A minibinder for a LytTR family transcriptional regulator

A lysine on one of the target's helices met the starting binder in two ways, through packing and through a salt bridge. Beside it lay a patch of leucines and isoleucine, and beyond that a strand with backbone groups free to pair. The target was a LytTR family transcriptional regulator from Bacteroidota, possibly a single domain of it, and the binder was a 72-residue miniprotein. Every structure and every effect on binding described here was computed, and none was measured.

Target sequence: MYTFNNQEFLLFKKLEYIESVCDPDQFFRMNRQMLINRLAILSFEPYFNRKIVLQLKINLDEAAVVSRLKVSPFKDWLES

Starting binder: PSLAEQRAAAARLFALADRIERVRRRVERGELSPEEGRRQLEMIRREIQIILQRFAEYVVSLQAALEAAQNQ

Modelled complex:
């Protein structure tokens, strides 16, 4: 288990609050650090270690990766 | 939206989440009634939804928020 520093823990809690007020049909929590809008997705493809990487309509400084445990929920969410 | 606009929206969203926590604490301390607390929380939640609706292509990222905090 990884230990969060206090700043990261507080930001994680804030992301949980933001997620809780989002329309779940429109937004998906793809990993611990990112919440995406369905409309931001251009495409997705397999990524190493059974993950998925997304291509987004906007440029980010970081890769948009669906974590391994979220892959099945992600696919279900896309089909809903 | 541009990367700069996306980062500004993320900072605003996280600031609104901070306001939620402060309202909850004021209710716990008796500084706000439960009814006033619920009203303020609902107003904050609506503001979050408006921001998210306006930036339909938006991605909320912890990394972007951490970088915004470091640009003091």
């Amino acid at each position: 288990m990884y230990t969060f520093n206090n700043q990261e823990f507080l930001l994680f809690k804030k992301l949980e609050y933001i997620e809780s007020v989002c329309d779940p049909d429109q937004f998906f929590r793809m990993n611990r650090q990112m919440l995406i809008n369905r409309l931001a997705i251009l495409s997705f493809e397999p990524y190493f270690n059974r993950k998925i990487v997304l291509q987004l309509k906007i440029n980010l400084d970081e890769a948009a990766v669906v974590s391994r445990l979220k892959v099945s929920p992600f696919k279900d969410w896309l089909e809903s | 939206p541009s990367l700069a606009e996306q980062r500004a929206a993320a900072a605003r969203l996280f600031a609104l989440a901070d306001r939620i926590e402060r309202v909850r604490r004021r209710v716990e301390r008796g500084e706000l009634s439960p009814e006033e607390g619920r009203r303020q929380l609902e107003m904050i939640r609506r503001e979050i939804q408006i921001i998210l609706q306006r930036f339909a292509e938006y991605v909320v990222s912890l990394q972007a928020a951490l970088e915004a905090a470091q640009n003091q």

The binder's first two helices lay against the target's helical face, including that lysine, Lys14, while the loop leading to its third helix ran along the target's strand. Each step mutated the incumbent, the best design up to that point, and was compared with it. Residues belong to the binder unless identified as the target's.

Step 1. Isoleucine went in place of Leu62, which began the third helix, rested on the target's Leu11, Phe12, Leu15 and Gln33, and formed a backbone hydrogen bond with the last of these. Predicted binding was improved, and Ile62 was carried forward. The contacts stayed the same, so they do not explain the gain. A side chain branched nearer the backbone may have suited this hydrophobic, strand-pairing position better.

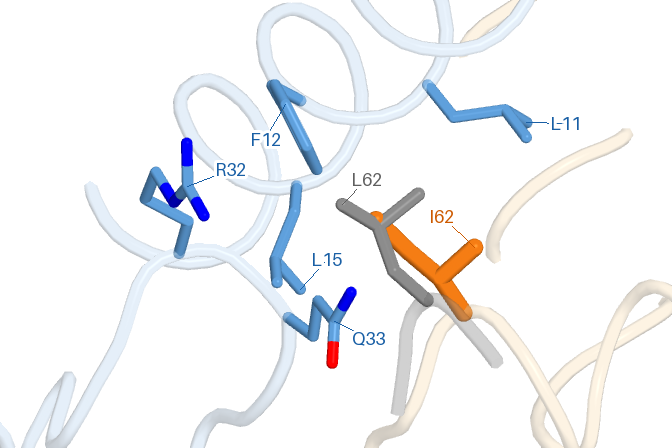
Isoleucine in place of Leu62 by the target's Leu11, Phe12, Leu15 and Gln33, with the old side chain gray, the new one orange and target residues blue. Throughout, dashed lines are the polar contacts of just the one model drawn; the text counts only contacts that most of the models share.

Step 2. The mutations were aspartate in place of Leu3, which grazed the target's Asn59 and Asp61, and methionine in place of Phe55, which grazed its Asn37. The variant ranked about level with the incumbent and was set aside. Asp3 still brushed the target's Asn59, and Met55 made a backbone hydrogen bond to its Asn37. Leu52 and Val59 also reached the target's Ile18 and Met34, respectively. Both mutated positions were probably too peripheral to matter much.

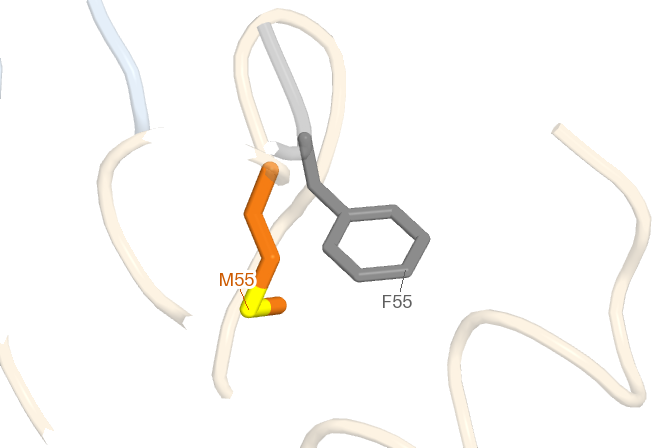
Methionine in place of Phe55, with no target residue near enough to be drawn.

Step 3. Glutamate in place of Tyr58, whose backbone paired with the target's Asn37, came with leucine in place of Ile62 in the hydrophobic patch. The design ranked lower, and it could not be placed reliably on the target. Returning to Leu62 presumably surrendered the earlier gain. A negative charge at position 58 may have added to the cost, but the two effects were not separated.

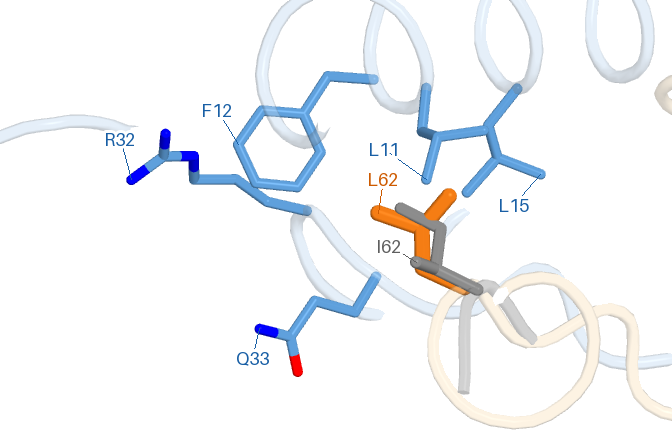
Leucine in place of Ile62, among the target's Leu11, Phe12, Leu15 and Gln33.

Step 4. Isoleucine was tried in place of Val60, which touched the target's Leu15 and paired backbones with its Leu35, along with lysine in place of Gln63, which lay against its Glu62. Predicted binding was essentially unchanged, and the incumbent stayed. Both new residues kept the old contacts, and Val59 added one with the target's Met34. There seemed to be room for a slightly larger group at position 60, while Lys63 formed no salt bridge despite its acidic neighbor.

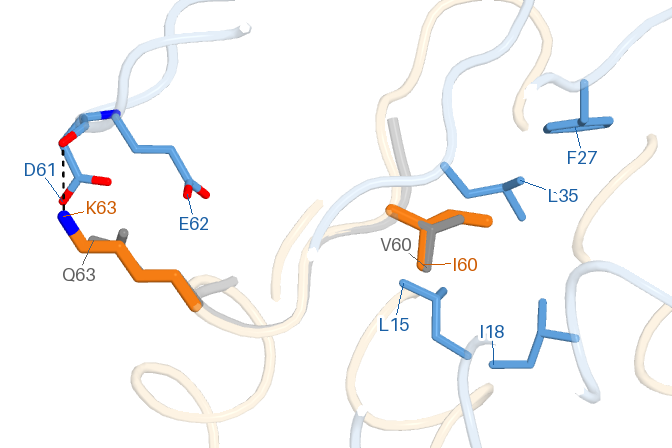
Isoleucine in place of Val60 and lysine in place of Gln63, near the target's Leu15, Leu35 and Glu62.

Step 5. Tyrosine in place of Asp18, the salt-bridge partner of the target's Lys14, was combined with leucine in place of Ile62, beside the target's Leu11 and Phe12. Predicted binding was reduced, and the binder's position became uncertain. A bulky, neutral ring may have been a poor neighbor for the lysine, though the return to Leu62 could account for some or all of the drop.

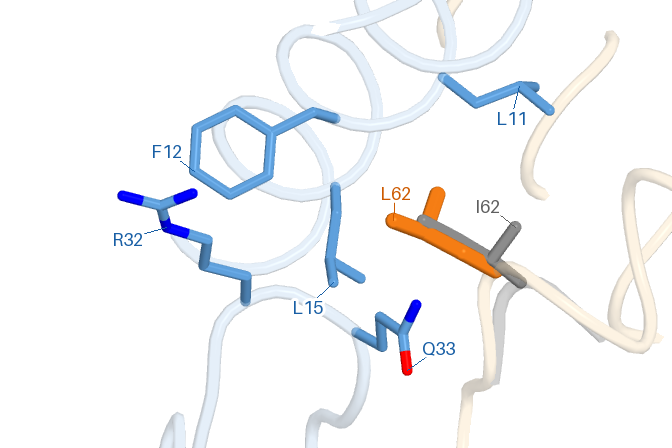
Leucine in place of Ile62, shown with the target's Leu11, Phe12, Leu15, Arg32 and Gln33.

Step 6. This step put serine in place of Asp18, again the partner of the target's Lys14, and valine in place of Arg24, which leaned on its Tyr17. The ranking hardly moved, and neither mutation was kept. Ser18 hydrogen-bonded to the lysine, while Val24 lost steady contact and Glu21 took up packing against the target's tyrosine. A small polar residue could apparently stand in for the salt bridge.

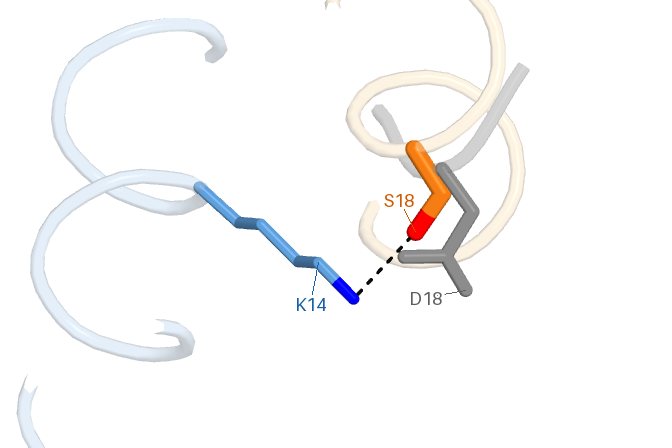
Serine in place of Asp18, beside the target's Lys14.

Step 7. Isoleucine in place of Leu3, at the fringe near the target's Asn59 and Asp61, accompanied leucine in place of Phe14, which nestled among its Leu11, Lys14, Leu15 and Ile18. This pair ranked lower and gave no dependable binding geometry. Position 3 had already tolerated aspartate, so the likelier cause was that leucine underfilled the space left by the aromatic ring.

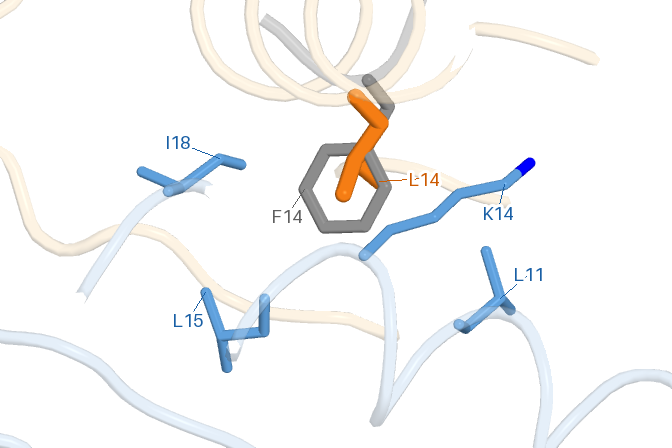
Leucine in place of Phe14, against the target's Leu11, Lys14, Leu15 and Ile18.

Step 8. The sole mutation was lysine in place of Asp18, opposite the target's Lys14. Predicted binding was sharply reduced, and no trustworthy arrangement of the complex emerged. Since serine had been tolerated, losing the salt bridge was unlikely to be the whole cause. Repulsion between two long, positively charged side chains was the natural inference.

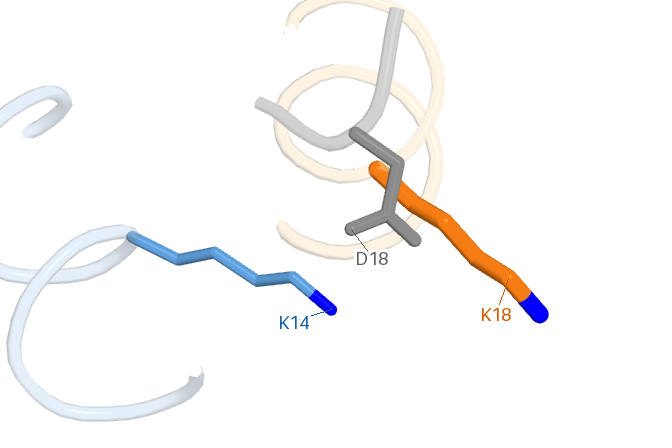
Lysine in place of Asp18, facing the target's Lys14.

Step 9. Leucine went in place of Gln49, which hydrogen-bonded to the backbone of the target's Val21, and also in place of Glu57, which rested against its Lys57. The variant ranked higher and became the incumbent. Leu49 now packed against that valine, and Leu57 took over from Ala56 a backbone hydrogen bond to the target's Asn37. Tyr58 gained contacts with the target's Leu39, Ala40 and Lys57. Better nonpolar coverage and a reseated loop could each have contributed.

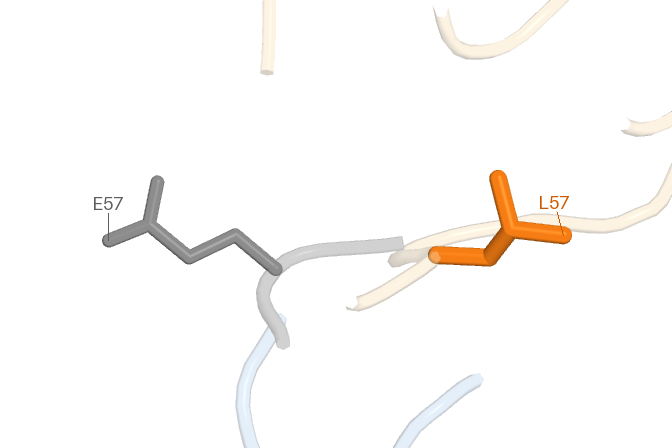
Leucine in place of Glu57, with the old binder laid onto the new pose and no target residue within drawing range.

Step 10. Tyrosine in place of Phe14, in the target's leucine-rich patch, was paired with glutamate in place of Ile48, which touched its Val21. The result ranked far lower, with no convincing placement of the binder. Each mutation brought a polar group to a largely nonpolar contact, where shedding water is costly, so either could have been responsible.

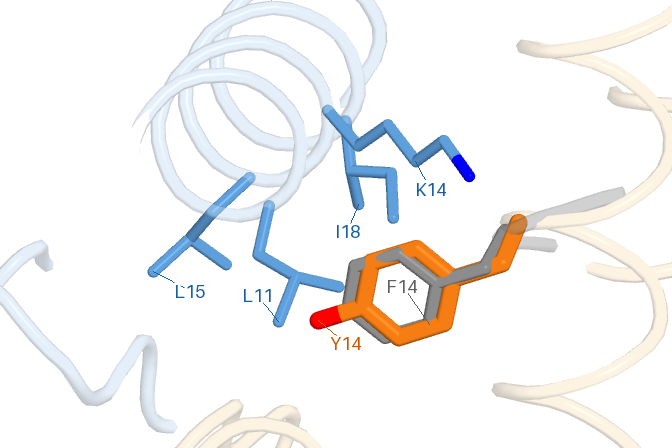
Tyrosine in place of Phe14, by the target's Leu11, Lys14, Leu15 and Ile18.

Step 11. Tyrosine went in place of both Phe14 and Ile62, which shared the target's Leu11 and Leu15. Predicted binding was greatly reduced. Tyr14 retained the phenylalanine's contacts, while Tyr62 kept its backbone hydrogen bond but lost the target's Leu15 and reached its Glu8. The larger ring at position 62 may have been unable to settle into the patch, and the hydroxyl at position 14 may have carried its own penalty.

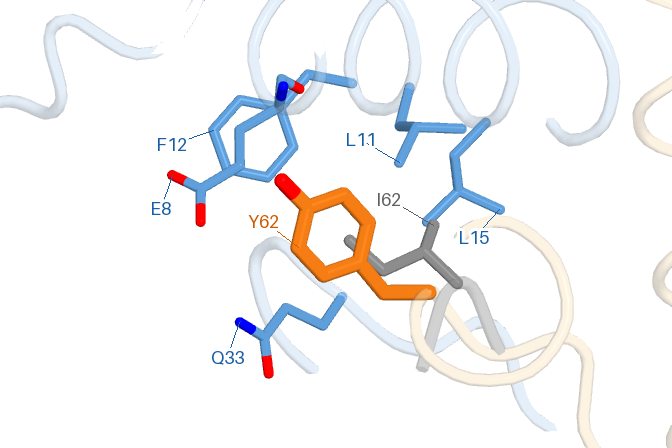
Tyrosine in place of Ile62, with the target's Glu8, Leu11, Phe12, Leu15 and Gln33.

Step 12. Two side chains were shortened, with asparagine in place of Gln6, which touched the target's Ile58, and aspartate in place of Glu21, which had no persistent contact. Predicted binding was improved, and both were carried forward. Asn6 stayed on the isoleucine, and Asp21 just reached the target's Lys14. An acid near that lysine may have helped, but such small contact changes explained little.

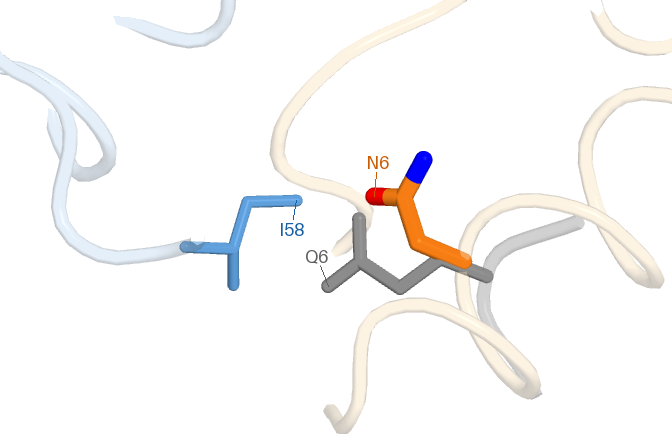
Asparagine in place of Gln6, next to the target's Ile58.

Step 13. Valine in place of Arg45 and phenylalanine in place of Leu49 altered two residues resting on the target's Val21. The design ranked lower. Val45 kept its contact, whereas Phe49 only skimmed the valine. The rigid ring may have fitted less well than leucine, and valine's weak preference for helices may also have counted.

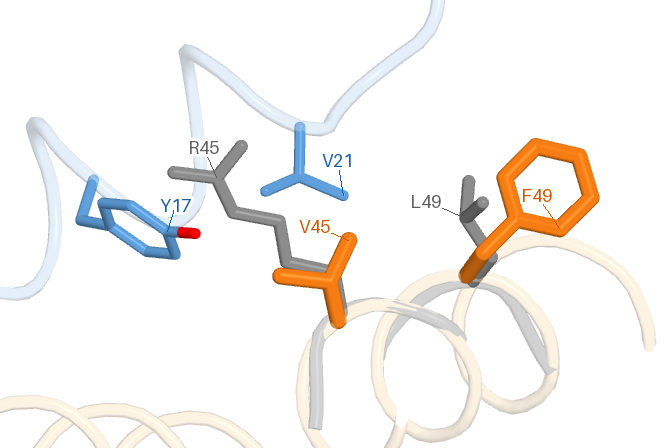
Valine in place of Arg45 and phenylalanine in place of Leu49, near the target's Tyr17 and Val21.

Step 14. Threonine was put in place of both Phe14 and Ile62, the residues covering the target's Leu11 and Leu15. Predicted binding was heavily reduced, and the complex could not be modelled with confidence. Threonine branches like isoleucine but is smaller and polar, so the pair probably left the hydrophobic patch poorly covered.

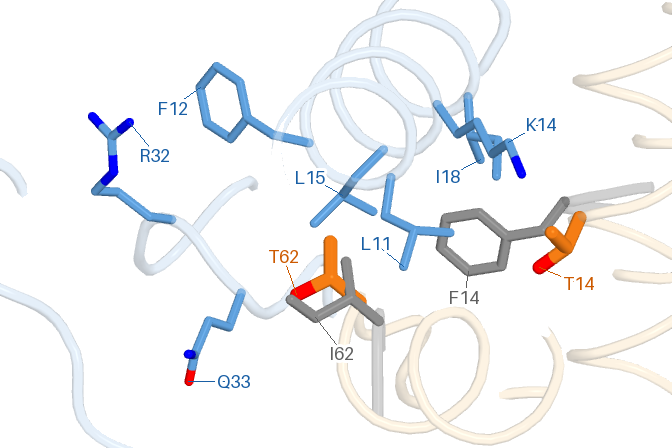
Threonine in place of Phe14 and Ile62, around the target's Leu11, Phe12, Leu15 and Ile18.

Step 15. Valine in place of Ala9, which had no lasting target contact, came with proline in place of Ala56, which brushed the target's Asn37. The variant ranked higher and took over as incumbent. Neither new residue touched the target consistently, but Leu57 gained contact with its Phe27. The benefit was presumably indirect, perhaps from proline stiffening the loop, though Val9 could not be excluded.

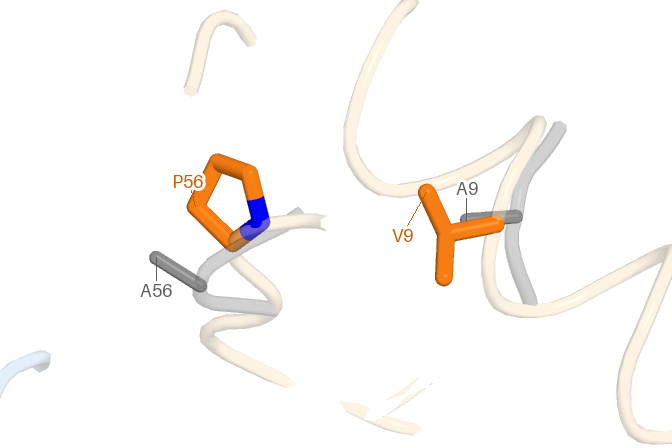
Proline in place of Ala56 and valine in place of Ala9, with no target residue close enough to show.

Step 16. Lysine went in place of Arg24, by now only lightly touching the target's Tyr17, and alanine in place of Tyr58, which paired backbones with its Asn37 and contacted its Leu39, Ala40, Lys57 and Ile58. Predicted binding was improved, and both mutations were kept. Lys24 settled against the target's tyrosine, while Ala58 retained only a glancing contact with its Ile58. Pro1 and Leu3 gained contacts on the target's loop from Ile58 to Asp61, and Leu13, Ile48 and Leu52 lost some on its helical face. Removing the ring may have let the binder reseat, although neither mutation was tested alone.

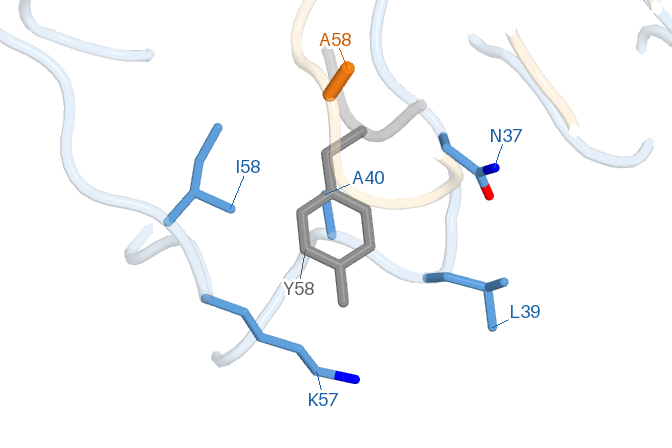
Alanine in place of Tyr58, near the target's Asn37, Leu39, Ala40, Lys57 and Ile58.

Step 17. The mutations were glutamine in place of Phe14, in the hydrophobic patch, and isoleucine in place of Val59, which touched the target's Ile36, Ile58 and Leu60. The design ranked much lower, and the binder shifted on the target. Gln14 only grazed the target's Leu11 and Lys14, and Asp21 lost a salt bridge with its Lys13. Ile59 kept the valine's contacts and added the target's Leu56, which made the missing phenylalanine the likelier cause.

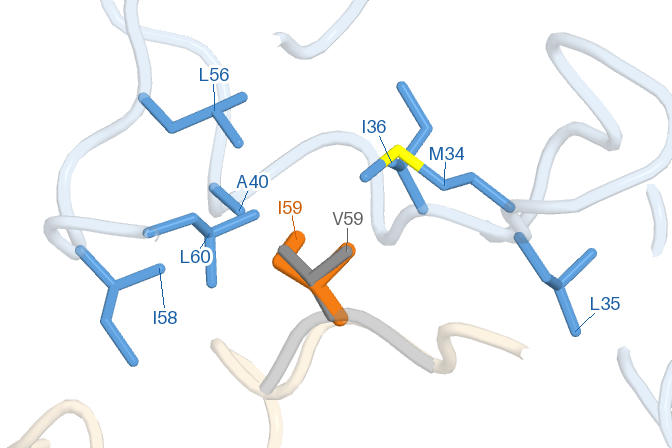
Isoleucine in place of Val59, among the target's Ile36, Leu56, Ile58 and Leu60.

Step 18. Methionine alone was tried in place of Lys24, which lay on the target's Tyr17. Predicted binding was about the same, so the lysine stayed. Met24 made the same contact, suggesting that the positive charge mattered little here.

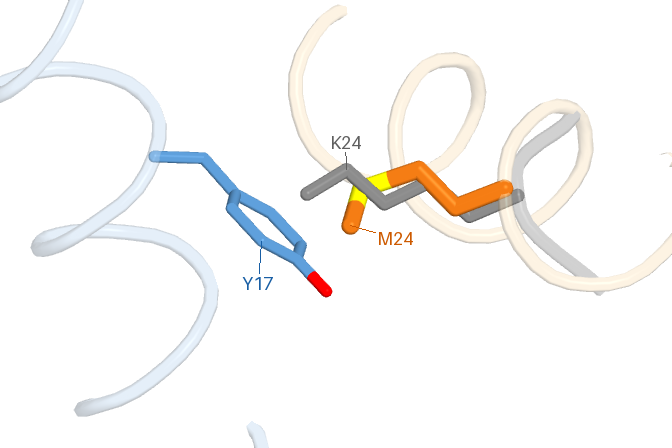
Methionine in place of Lys24, against the target's Tyr17.

Step 19. Methionine in place of Pro1, which touched the target's Ile58, was combined with asparagine in place of Ile20, which touched its Tyr17. The variant ranked on a par with the incumbent and was not adopted. Met1 made weaker contact, and Asn20 both packed against and hydrogen-bonded to the tyrosine. Asp21 lost its own hydrogen bond to that residue and its salt bridge with the target's Lys13, while Leu13, Ile48 and Leu52 regained contacts. The gains and losses appeared to cancel.

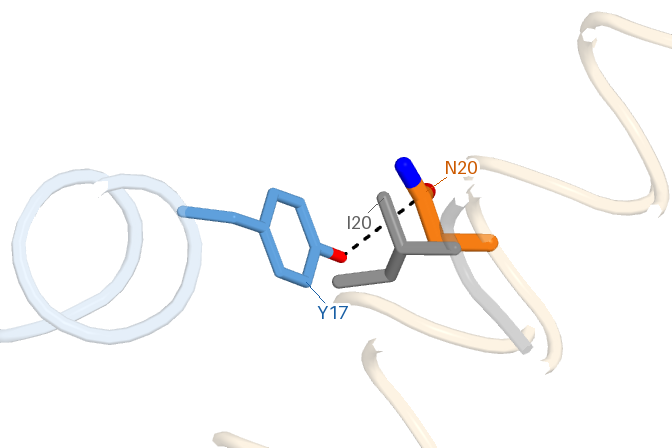
Asparagine in place of Ile20, beside the target's Tyr17.

The best design overall was the one from step 16, which ranked far higher than the start and had a confidently predicted interface. It carried Asn6, Val9, Asp21, Lys24, Leu49, Pro56, Leu57, Ala58 and Ile62.

Final binder: PSLAENRAVAARLFALADRIDRVKRRVERGELSPEEGRRQLEMIRREILIILQRFPLAVVSIQAALEAAQNQ

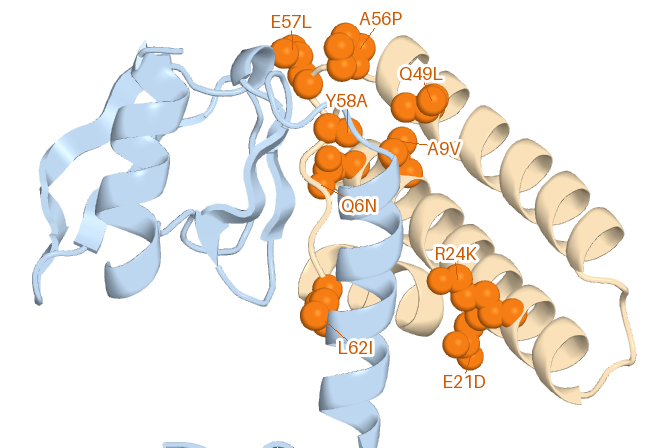
The whole final complex, with the target pale blue, the binder pale orange and the side chains that differ from the start as orange spheres.

The predictions favored, above all, hydrophobic coverage of the target's Leu11, Phe12, Leu15 and Ile18, with phenylalanine at binder position 14 and isoleucine at 62. Every variant that replaced Phe14 ranked lower, though always alongside a second mutation. Nearby they favored small, branched nonpolar residues at 59 and 60, with the backbones of 60 and 62 paired to the target's Leu35 and Gln33. Aliphatic side chains at 48 and 49 suited the target's Val21, and the preferred loop had proline, leucine and alanine at 56 to 58, each introduced together with another change.

Among the polar positions, the predictions favored aspartate or serine at 18, facing the target's Lys14. The best design also had Asp21 near the target's Lys13 and Tyr17, and Arg7 opposite its Asp61. Positions 1, 3, 20, 24 and 63 appeared tolerant. The changes to avoid, by these predictions, were a positive charge at 18, smaller or more polar residues at 14, tyrosine or threonine at 62, and possibly acids at 48 and 58.